Researcher: How does a binder grip a largely helical site where aromatic rings, which favor burial, sit among charged side chains that need water or polar partners? The target is an Acetobacteraceae DUF2833 domain-containing protein.

Its sequence: MLSYRSVVPQDAALIAPLLRRSDHLEVLRSGQGDVAGALRRSVEQSAHGMAGLFYDESGPVALFGVAPRLDVGIPWLVGTPALERHQKAFLRETRFWVRHWQQRYPLLMNHVDASYCQAIRWLSWLGFQIEPPQPTGLNGALFCRFTMERGPSCA

The starting 94-residue minibinder: MTPLESVKEIAEEKGGKEALVAILKDILEDYIDFEDFEDFIGKILSEDEEFGFPSVATYQLIVQVLEDPEVKSLLSEEEIERLERIKEAYEKKQ

Modelled complex:
């Protein structure tokens, strides 16, 4: 069963060696260098109460959060192969967190590896707009900018 | 930090009690403002996982709202009833 808890500083080092191949490659292709270091920085930069760990009986499933950049929220998530056991639950959990993040950051924006088809489908299902690929990654690796904007007067 | 505590922090930054009500109603919209609520609750009980089944974090928020008298008092009687029914349906399925 998929569970949640708030992030602790050690979680980046815990999950880094367990990442599924596609998440590992995406971090490297984004030009952030050492994967454990990139995750540690993401955890440290994330808004208080807006980062956490999904886990099950066998251990870590995903590490996630949102880092502020001015008034924009920069969502990030990495997963282990265990995510494949929790596909529907994962979508429901991430839907909650996206709505929660948008209470503070009406604009969410980040980039996804253009070859990471599964992640792109999940982002689309969550309601993100996904832009065409651009060579913004390390050595021109193709990434798609994705956004979700909540209007200031929506309701 | 609990989901409710996190929502309260955001509300304090944005205008206190009025912001708290708005945030809760926005996050919980699918559960308290759904037009065909009886159909919705029926889908949860029938294990239809493609529609509306609450996340763990949503369930925790609902429980915390229902257990906090000050926050609970900010919602209508109907809204509270809906949250209680969702909580019960979630717990029955667990």
């Amino acid at each position: 069963m998929l569970s949640y808890r708030s992030v602790v500083p050690q979680d980046a080092a815990l999950i880094a060696p367990l990442l599924r191949r596609s998440d590992h490659l995406e971090v490297l292709r984004s030009g952030q260098g050492d994967v454990a270091g990139a995750l540690r920085r993401s955890v440290e930069q994330s808004a208080h109460g807006m980062a956490g760990l999904f886990y099950d009986e066998s251990g870590p499933v995903a590490l996630f959060g949102v880092a502020p950049r001015l008034d924009v929220g920069i969502p990030w998530l990495v997963g282990t192969p265990a995510l494949e056991r929790h596909q529907k639950a994962f979508l429901r959990e991430t839907r909650f967190w996206v709505r929660h993040w948008q209470q503070r950051y009406p604009l969410l924006m980040n980039h996804v590896d253009a070859s990471y088809c599964q992640a792109i489908r999940w982002l689309s299902w969550l309601g993100f707009q996904i832009e065409p690929p651009q060579p913004t990654g390390l050595n021109g690796a193709l990434f798609c900018r994705f956004t979700m904007e909540r209007g200031p007067s929506c309701a | 930090m609990t989901p409710l505590e996190s929502v309260k922090e955001i509300a304090e930054e944005k205008g206190g009690k009025e912001a708290l009500v708005a945030i809760l109603k926005d996050i919980l919209e699918d559960y308290i403002d759904f037009e065909d609520f009886e159909d919705f609750i029926g889908k949860i009980l029938s294990e239809d996982e493609e529609f509306g089944f609450p996340s763990v974090a949503t369930y925790q928020l609902i429980v915390q709202v229902l257990e906090d008298p000050e926050v609970k008092s900010l919602l209508s009687e109907e809204e509270i009833e809906r949250l209680e029914r969702i909580k019960e349906a979630y717990e029955k399925k667990q």

Modeller: The starting design covers target F96 with I27 and A57, and pairs acidic side chains with target R95, R99, R104 and R150. All structures and binding outcomes here are computed, not measured. Each trial mutates the parent, the best binder so far.

Researcher: E13 forms a salt bridge with target R104, while I23 and A57 rest against target Q103 and F96. Are E13L, I23L and A57M together a help or a hindrance?

Modeller: A predicted hindrance. No reliable pose emerges. Losing the salt bridge or crowding position 57 could be responsible, but the effects cannot be separated.

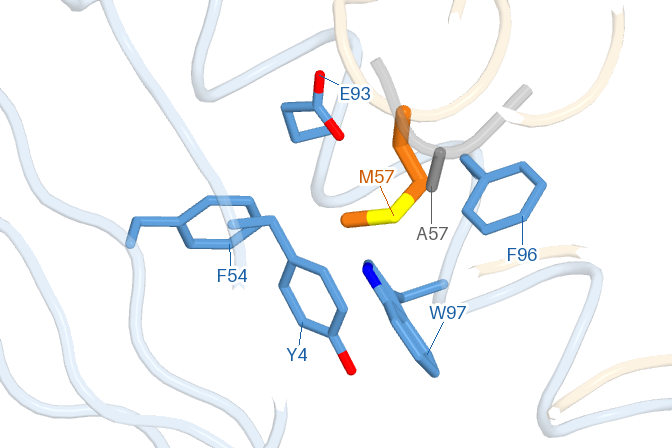
A57M beside target E93, F96 and W97, with the old side chain gray, the new one orange and target residues blue. Here and below, any dashes link polar atoms that lie close in one sampled model; the text counts only contacts that most of the models share.

Researcher: Loop residue E49 makes a backbone hydrogen bond to target R92. Verdict on E49G?

Modeller: Neutral, as predicted binding goes, so the parent stays. Glycine keeps no lasting contact, suggesting that this bond contributes little.

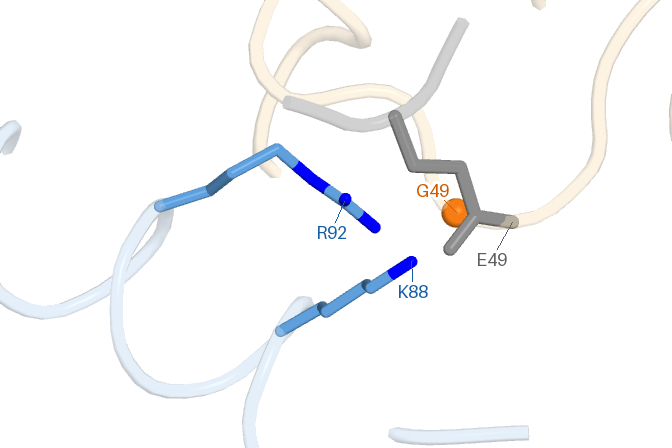
E49G near target K88 and R92.

Researcher: Loop residue F53 lies against target R92, and A57 in helix 4 against target F96. What do F53N and A57D do to binding?

Modeller: Predicted binding weakens, and the binder's placement becomes uncertain. Either removing a ring or putting a carboxylate near target E93 might hurt.

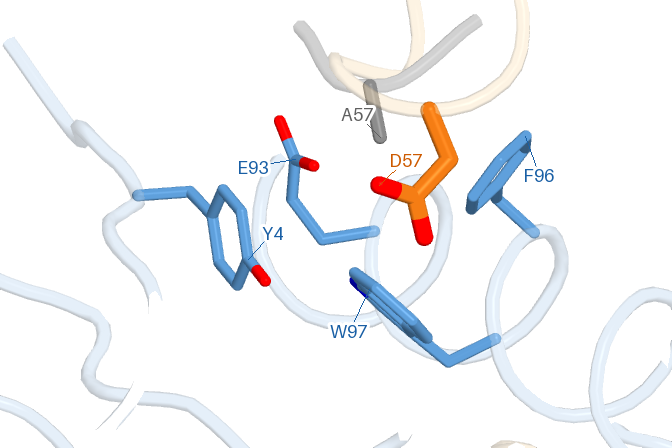
A57D laid onto the parent's pose, with target E93, F96 and W97.

Researcher: I27 in helix 2 contacts target F96 and Q103, and loop residue E50 grazes target K88 and R92. With I27L and E50D, is binding tightened or loosened?

Modeller: Tightened, in the prediction, and both carry forward. L27 lies against target R99 and Q103, while D50 only brushes target R92. Leucine's different branching may fit better, though neither mutation is tested alone.

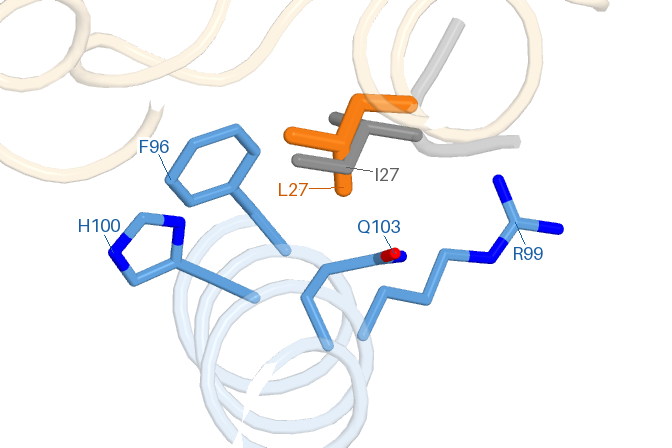
I27L among target F96, R99, H100 and Q103.

Researcher: I23 in helix 2 meets target Q103, and D50 brushes target R92. Do I23V and D50L help or hinder?

Modeller: They hinder predicted binding. V23 still meets target Q103, and L50 merely skims target L91 and R92. Perhaps leucine finds too little burial to justify replacing a charge.

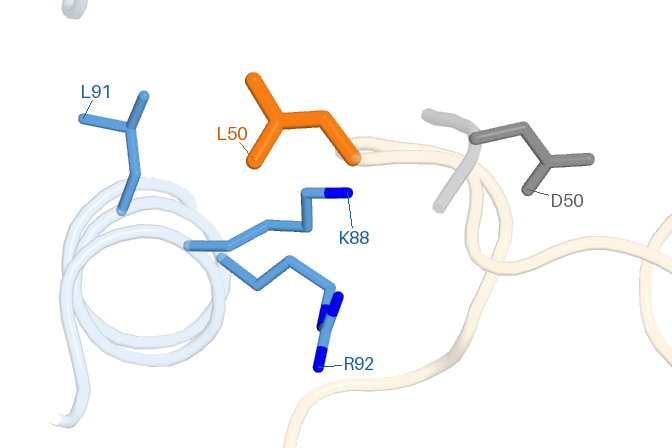
D50L near target K88, L91 and R92, with the parent laid onto the new pose.

Researcher: G16 and F51 in loops and A89 in helix 6 have no stable target contact. Verdict on G16S, F51Y and A89K?

Modeller: Detrimental, as modelled. None of the replacements engages the target, although L27 gains contact with target H100. The contacts do not explain the loss.

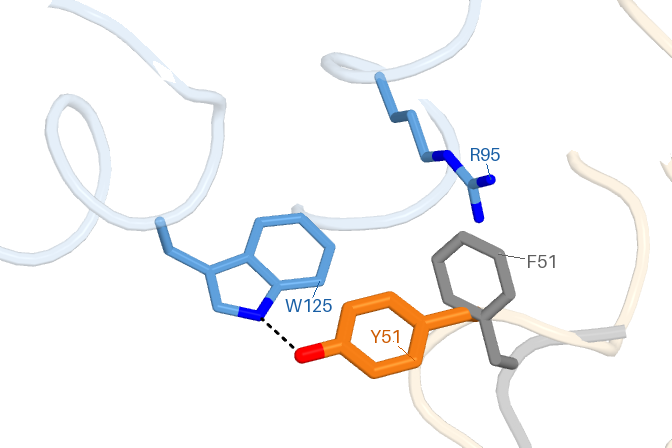
F51Y with target R95 and W125.

Researcher: Binder S6 in helix 1 hydrogen-bonds to target H100, and Q60 in helix 4 grazes target Y4. What follows from S6L with Q60N?

Modeller: Weaker predicted binding. L6 contacts target G49, M50, W97 and H100, but the hydrogen bond disappears, N60 is out of contact, and binder M1 leaves target G49. The added packing may not repay those losses.

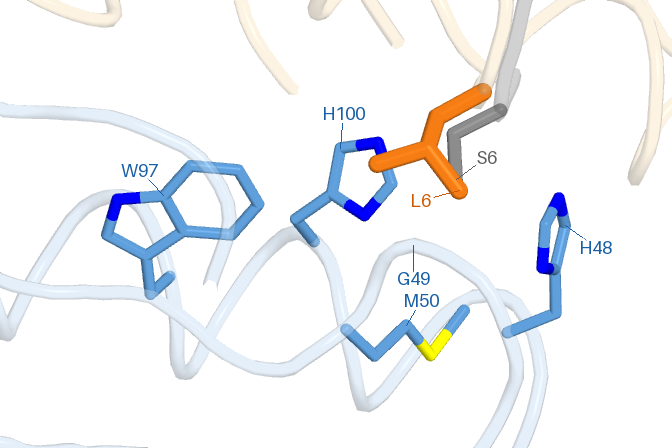
S6L among target G49, M50, W97 and H100.

Researcher: E13 in helix 1 pairs with target R104. Does E13D tighten or loosen binding?

Modeller: Seemingly neither, in the model, so E13 stays. Aspartate keeps the salt bridge, which apparently tolerates a shorter acid.

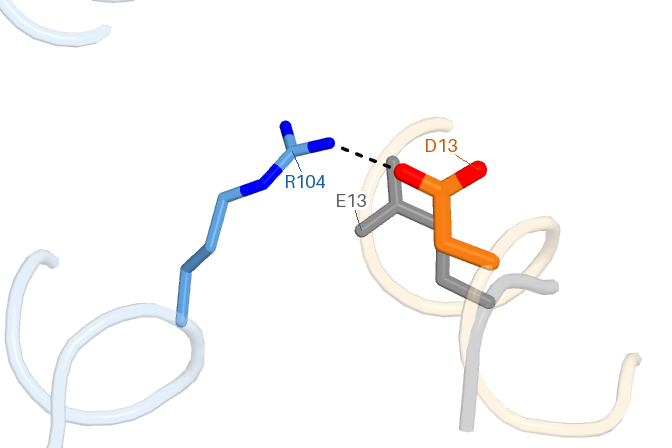
E13D beside target R104.

Researcher: L27 sits against target R99 and Q103. Is L27S a help, a hindrance or neither?

Modeller: A large predicted hindrance, leaving no dependable pose. Small, polar serine probably cannot cover the carbon-rich stems of those side chains as leucine does.

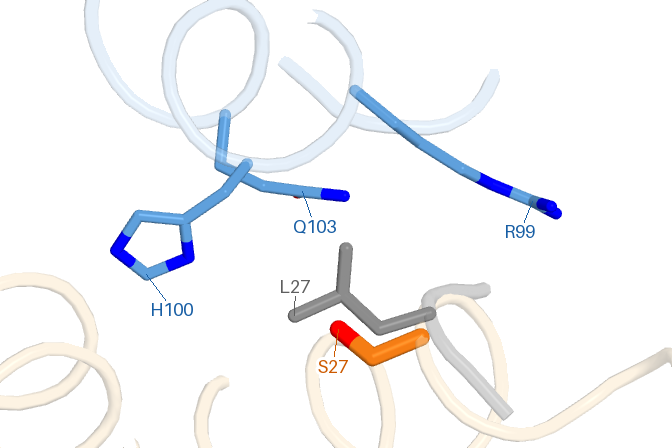
L27S with target R99, H100 and Q103.

Researcher: F51 has no persistent hold on the target. Verdict on F51Y alone?

Modeller: Computed to be neutral, and not retained. Y51 also stays unengaged, though L27 and L61 gain contacts with target H100 and F96. The earlier loss therefore probably involves G16S, A89K or the combination.

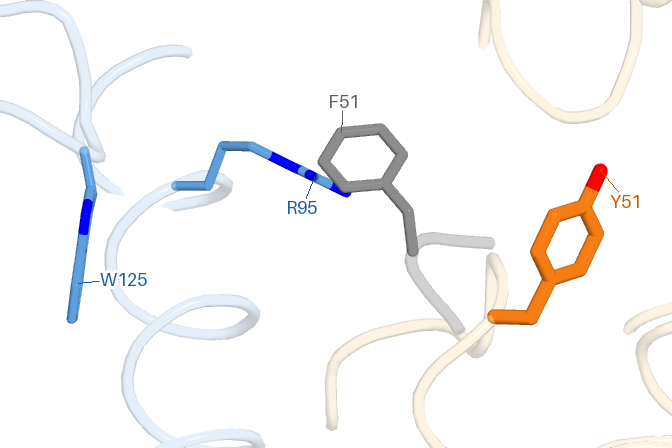
F51Y near target R95 and W125.

Researcher: In this parent, A57 nestles against target F96 and W97. What consequence does A57S have?

Modeller: Predicted binding strengthens, and S57 joins the parent. It keeps that packing, hydrogen-bonds to target E93 and W97, and adds a backbone bond to E93. L61 also reaches target F96. A small hydroxyl seems to satisfy polar groups here without crowding the rings.

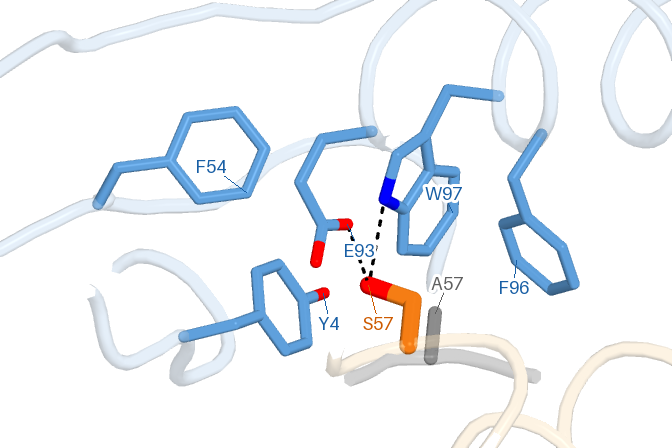
A57S beside target E93, F96 and W97.

Researcher: P3 in helix 1 scarcely reaches target H100. With P3I, is binding tightened or loosened?

Modeller: Greatly tightened, by prediction, so I3 is kept. It lies against target Y4, F96 and W97. Q60 gains a hydrogen bond to the target Y4 backbone, while V56 loses packing with target E93. The branched hydrocarbon probably buries aromatic surface that proline leaves uncovered.

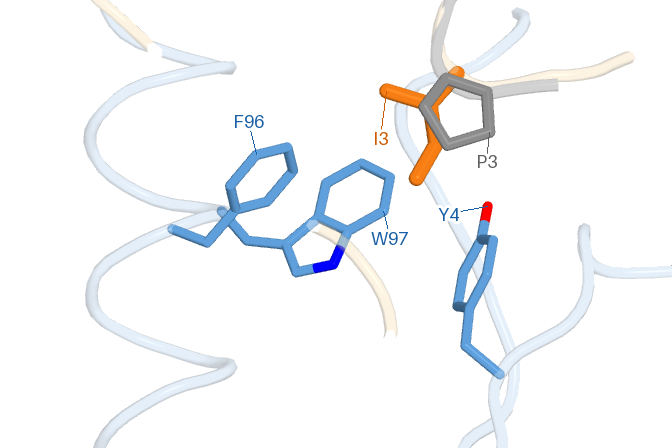
P3I with target Y4, F96 and W97.

Researcher: Loop residue E29 has a salt bridge to target R99. Does E29K help or hinder?

Modeller: Neither, really, in the prediction, and E29 stays. Lysine loses the bridge and only grazes that arginine. Neighboring D30 may already supply the charge partner it needs.

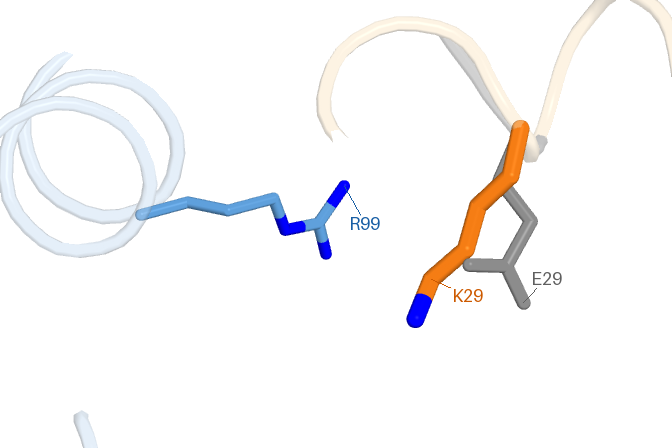
E29K beside target R99.

Researcher: Loop residue G52 makes no regular target contact. Verdict on G52L?

Modeller: Neutral, as modelled, leaving the parent unchanged. Leucine makes none either, so its bulk presumably has nothing to cover.

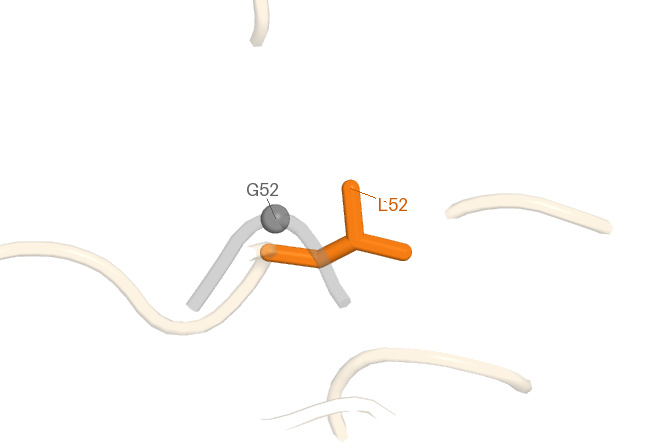
G52L, with no target residue close enough to draw.

Researcher: I23 touches target Q103, and loop residue S55 touches target R92 and E93. How do I23M and S55T affect binding?

Modeller: Predicted binding is about unchanged, and neither is kept. Both preserve their contacts, with M23 adding a backbone hydrogen bond to target Q103. These positions seem to tolerate such conservative swaps.

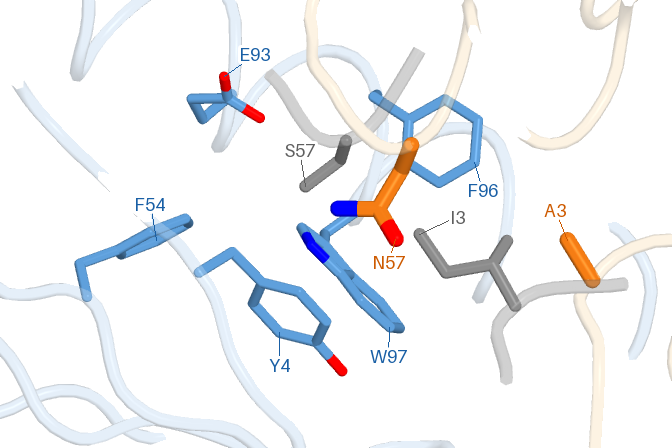
S57N and I3A are shown in this view with target Y4, F96 and W97.

Researcher: I3 covers target Y4, F96 and W97. With I3G alone, is binding tightened or loosened?

Modeller: Before that, the order needs correcting: I23M with S55T belongs after I3G, and another trial precedes both. It combines I3A, E9R and S57N, where I3 covers those rings, E9 in helix 1 grazes target R104, and S57 hydrogen-bonds to target E93 and W97. Predicted binding becomes far weaker. A3 only skims target H100, R9 is out of contact, and N57 meets the rings without serine's hydrogen bonds, so several losses may contribute. I3G alone also greatly loosens predicted binding, leaving no trustworthy pose. Glycine offers the rings no side chain and may destabilize the helix. Together with proline and alanine, it suggests that position 3 needs hydrophobic reach.

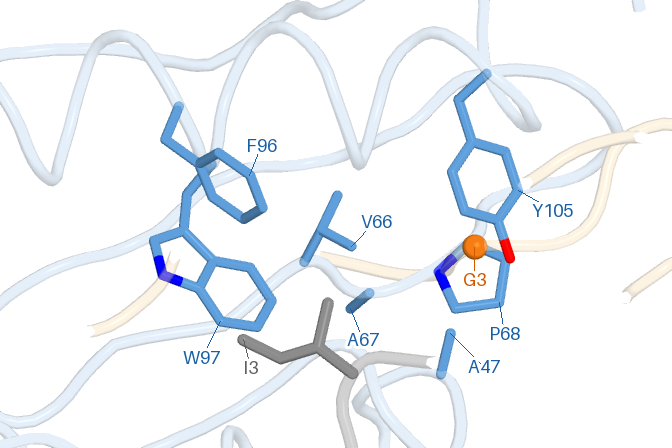
I3G laid onto the parent's pose, with target residues including F96 and W97.

Researcher: So I23M and S55T, facing target Q103, R92 and E93, are compared with a parent that still carries I3 and S57?

Modeller: Yes, and predicted binding is about equal. L27 also gains packing with target Q103, so extra contacts need not bring a computed benefit.

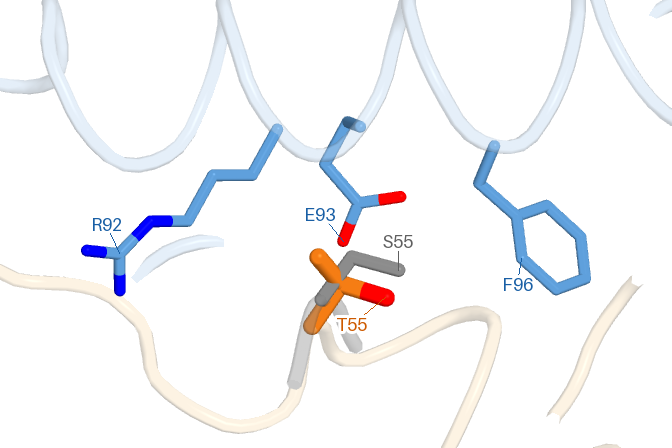
S55T near target R92, E93 and F96.

Researcher: F34 in a loop and L45 and S46 in helix 3 lack sustained target contacts. Verdict on F34V, L45E and S46K?

Modeller: Beneficial, by prediction, and all are kept. The replacements do not engage the target either, so the contacts offer no explanation. An effect on the binder's own fold is possible.

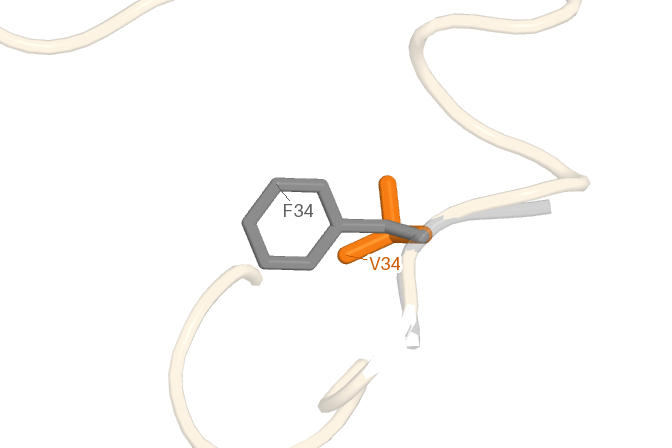
F34V, with no target residue within drawing range.

Researcher: Which design is best overall?

Modeller: The one carrying P3I, I27L, F34V, L45E, S46K, E50D and A57S. Its predicted binding is far better than the starting design's, with a confidently modelled interface.

Its sequence: MTILESVKEIAEEKGGKEALVAILKDLLEDYIDVEDFEDFIGKIEKEDEDFGFPSVSTYQLIVQVLEDPEVKSLLSEEEIERLERIKEAYEKKQ

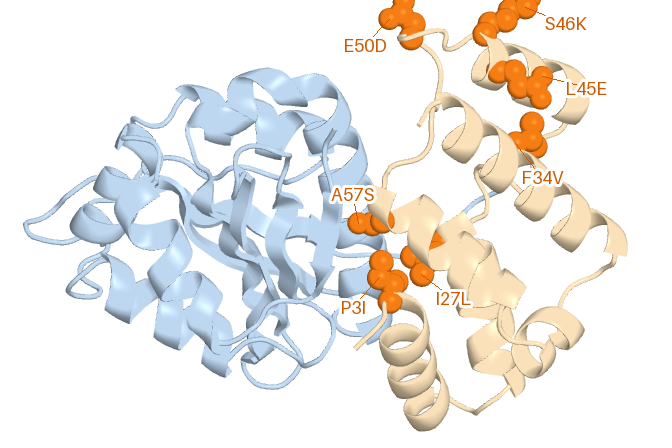
The final complex, with the target pale blue, the binder pale orange and side chains that differ from the start as orange spheres.

Researcher: What does this target want from a binder?

Modeller: The predictions favor a substantial hydrophobic side chain at position 3 over target Y4, F96 and W97, and leucine at 27 against target R99, H100 and Q103. At 57 they favor a small hydroxyl that bonds to target E93 and W97. Around these, the best design keeps binder S6 bonded to target H100, and pairs E13 with target R104, D26 with target R150, and D30 with target R95 and R99.

They disfavor shrinking positions 3 or 27. Larger or charged residues at 57 and leucine at 6 also look risky, though that evidence comes only from combined mutations.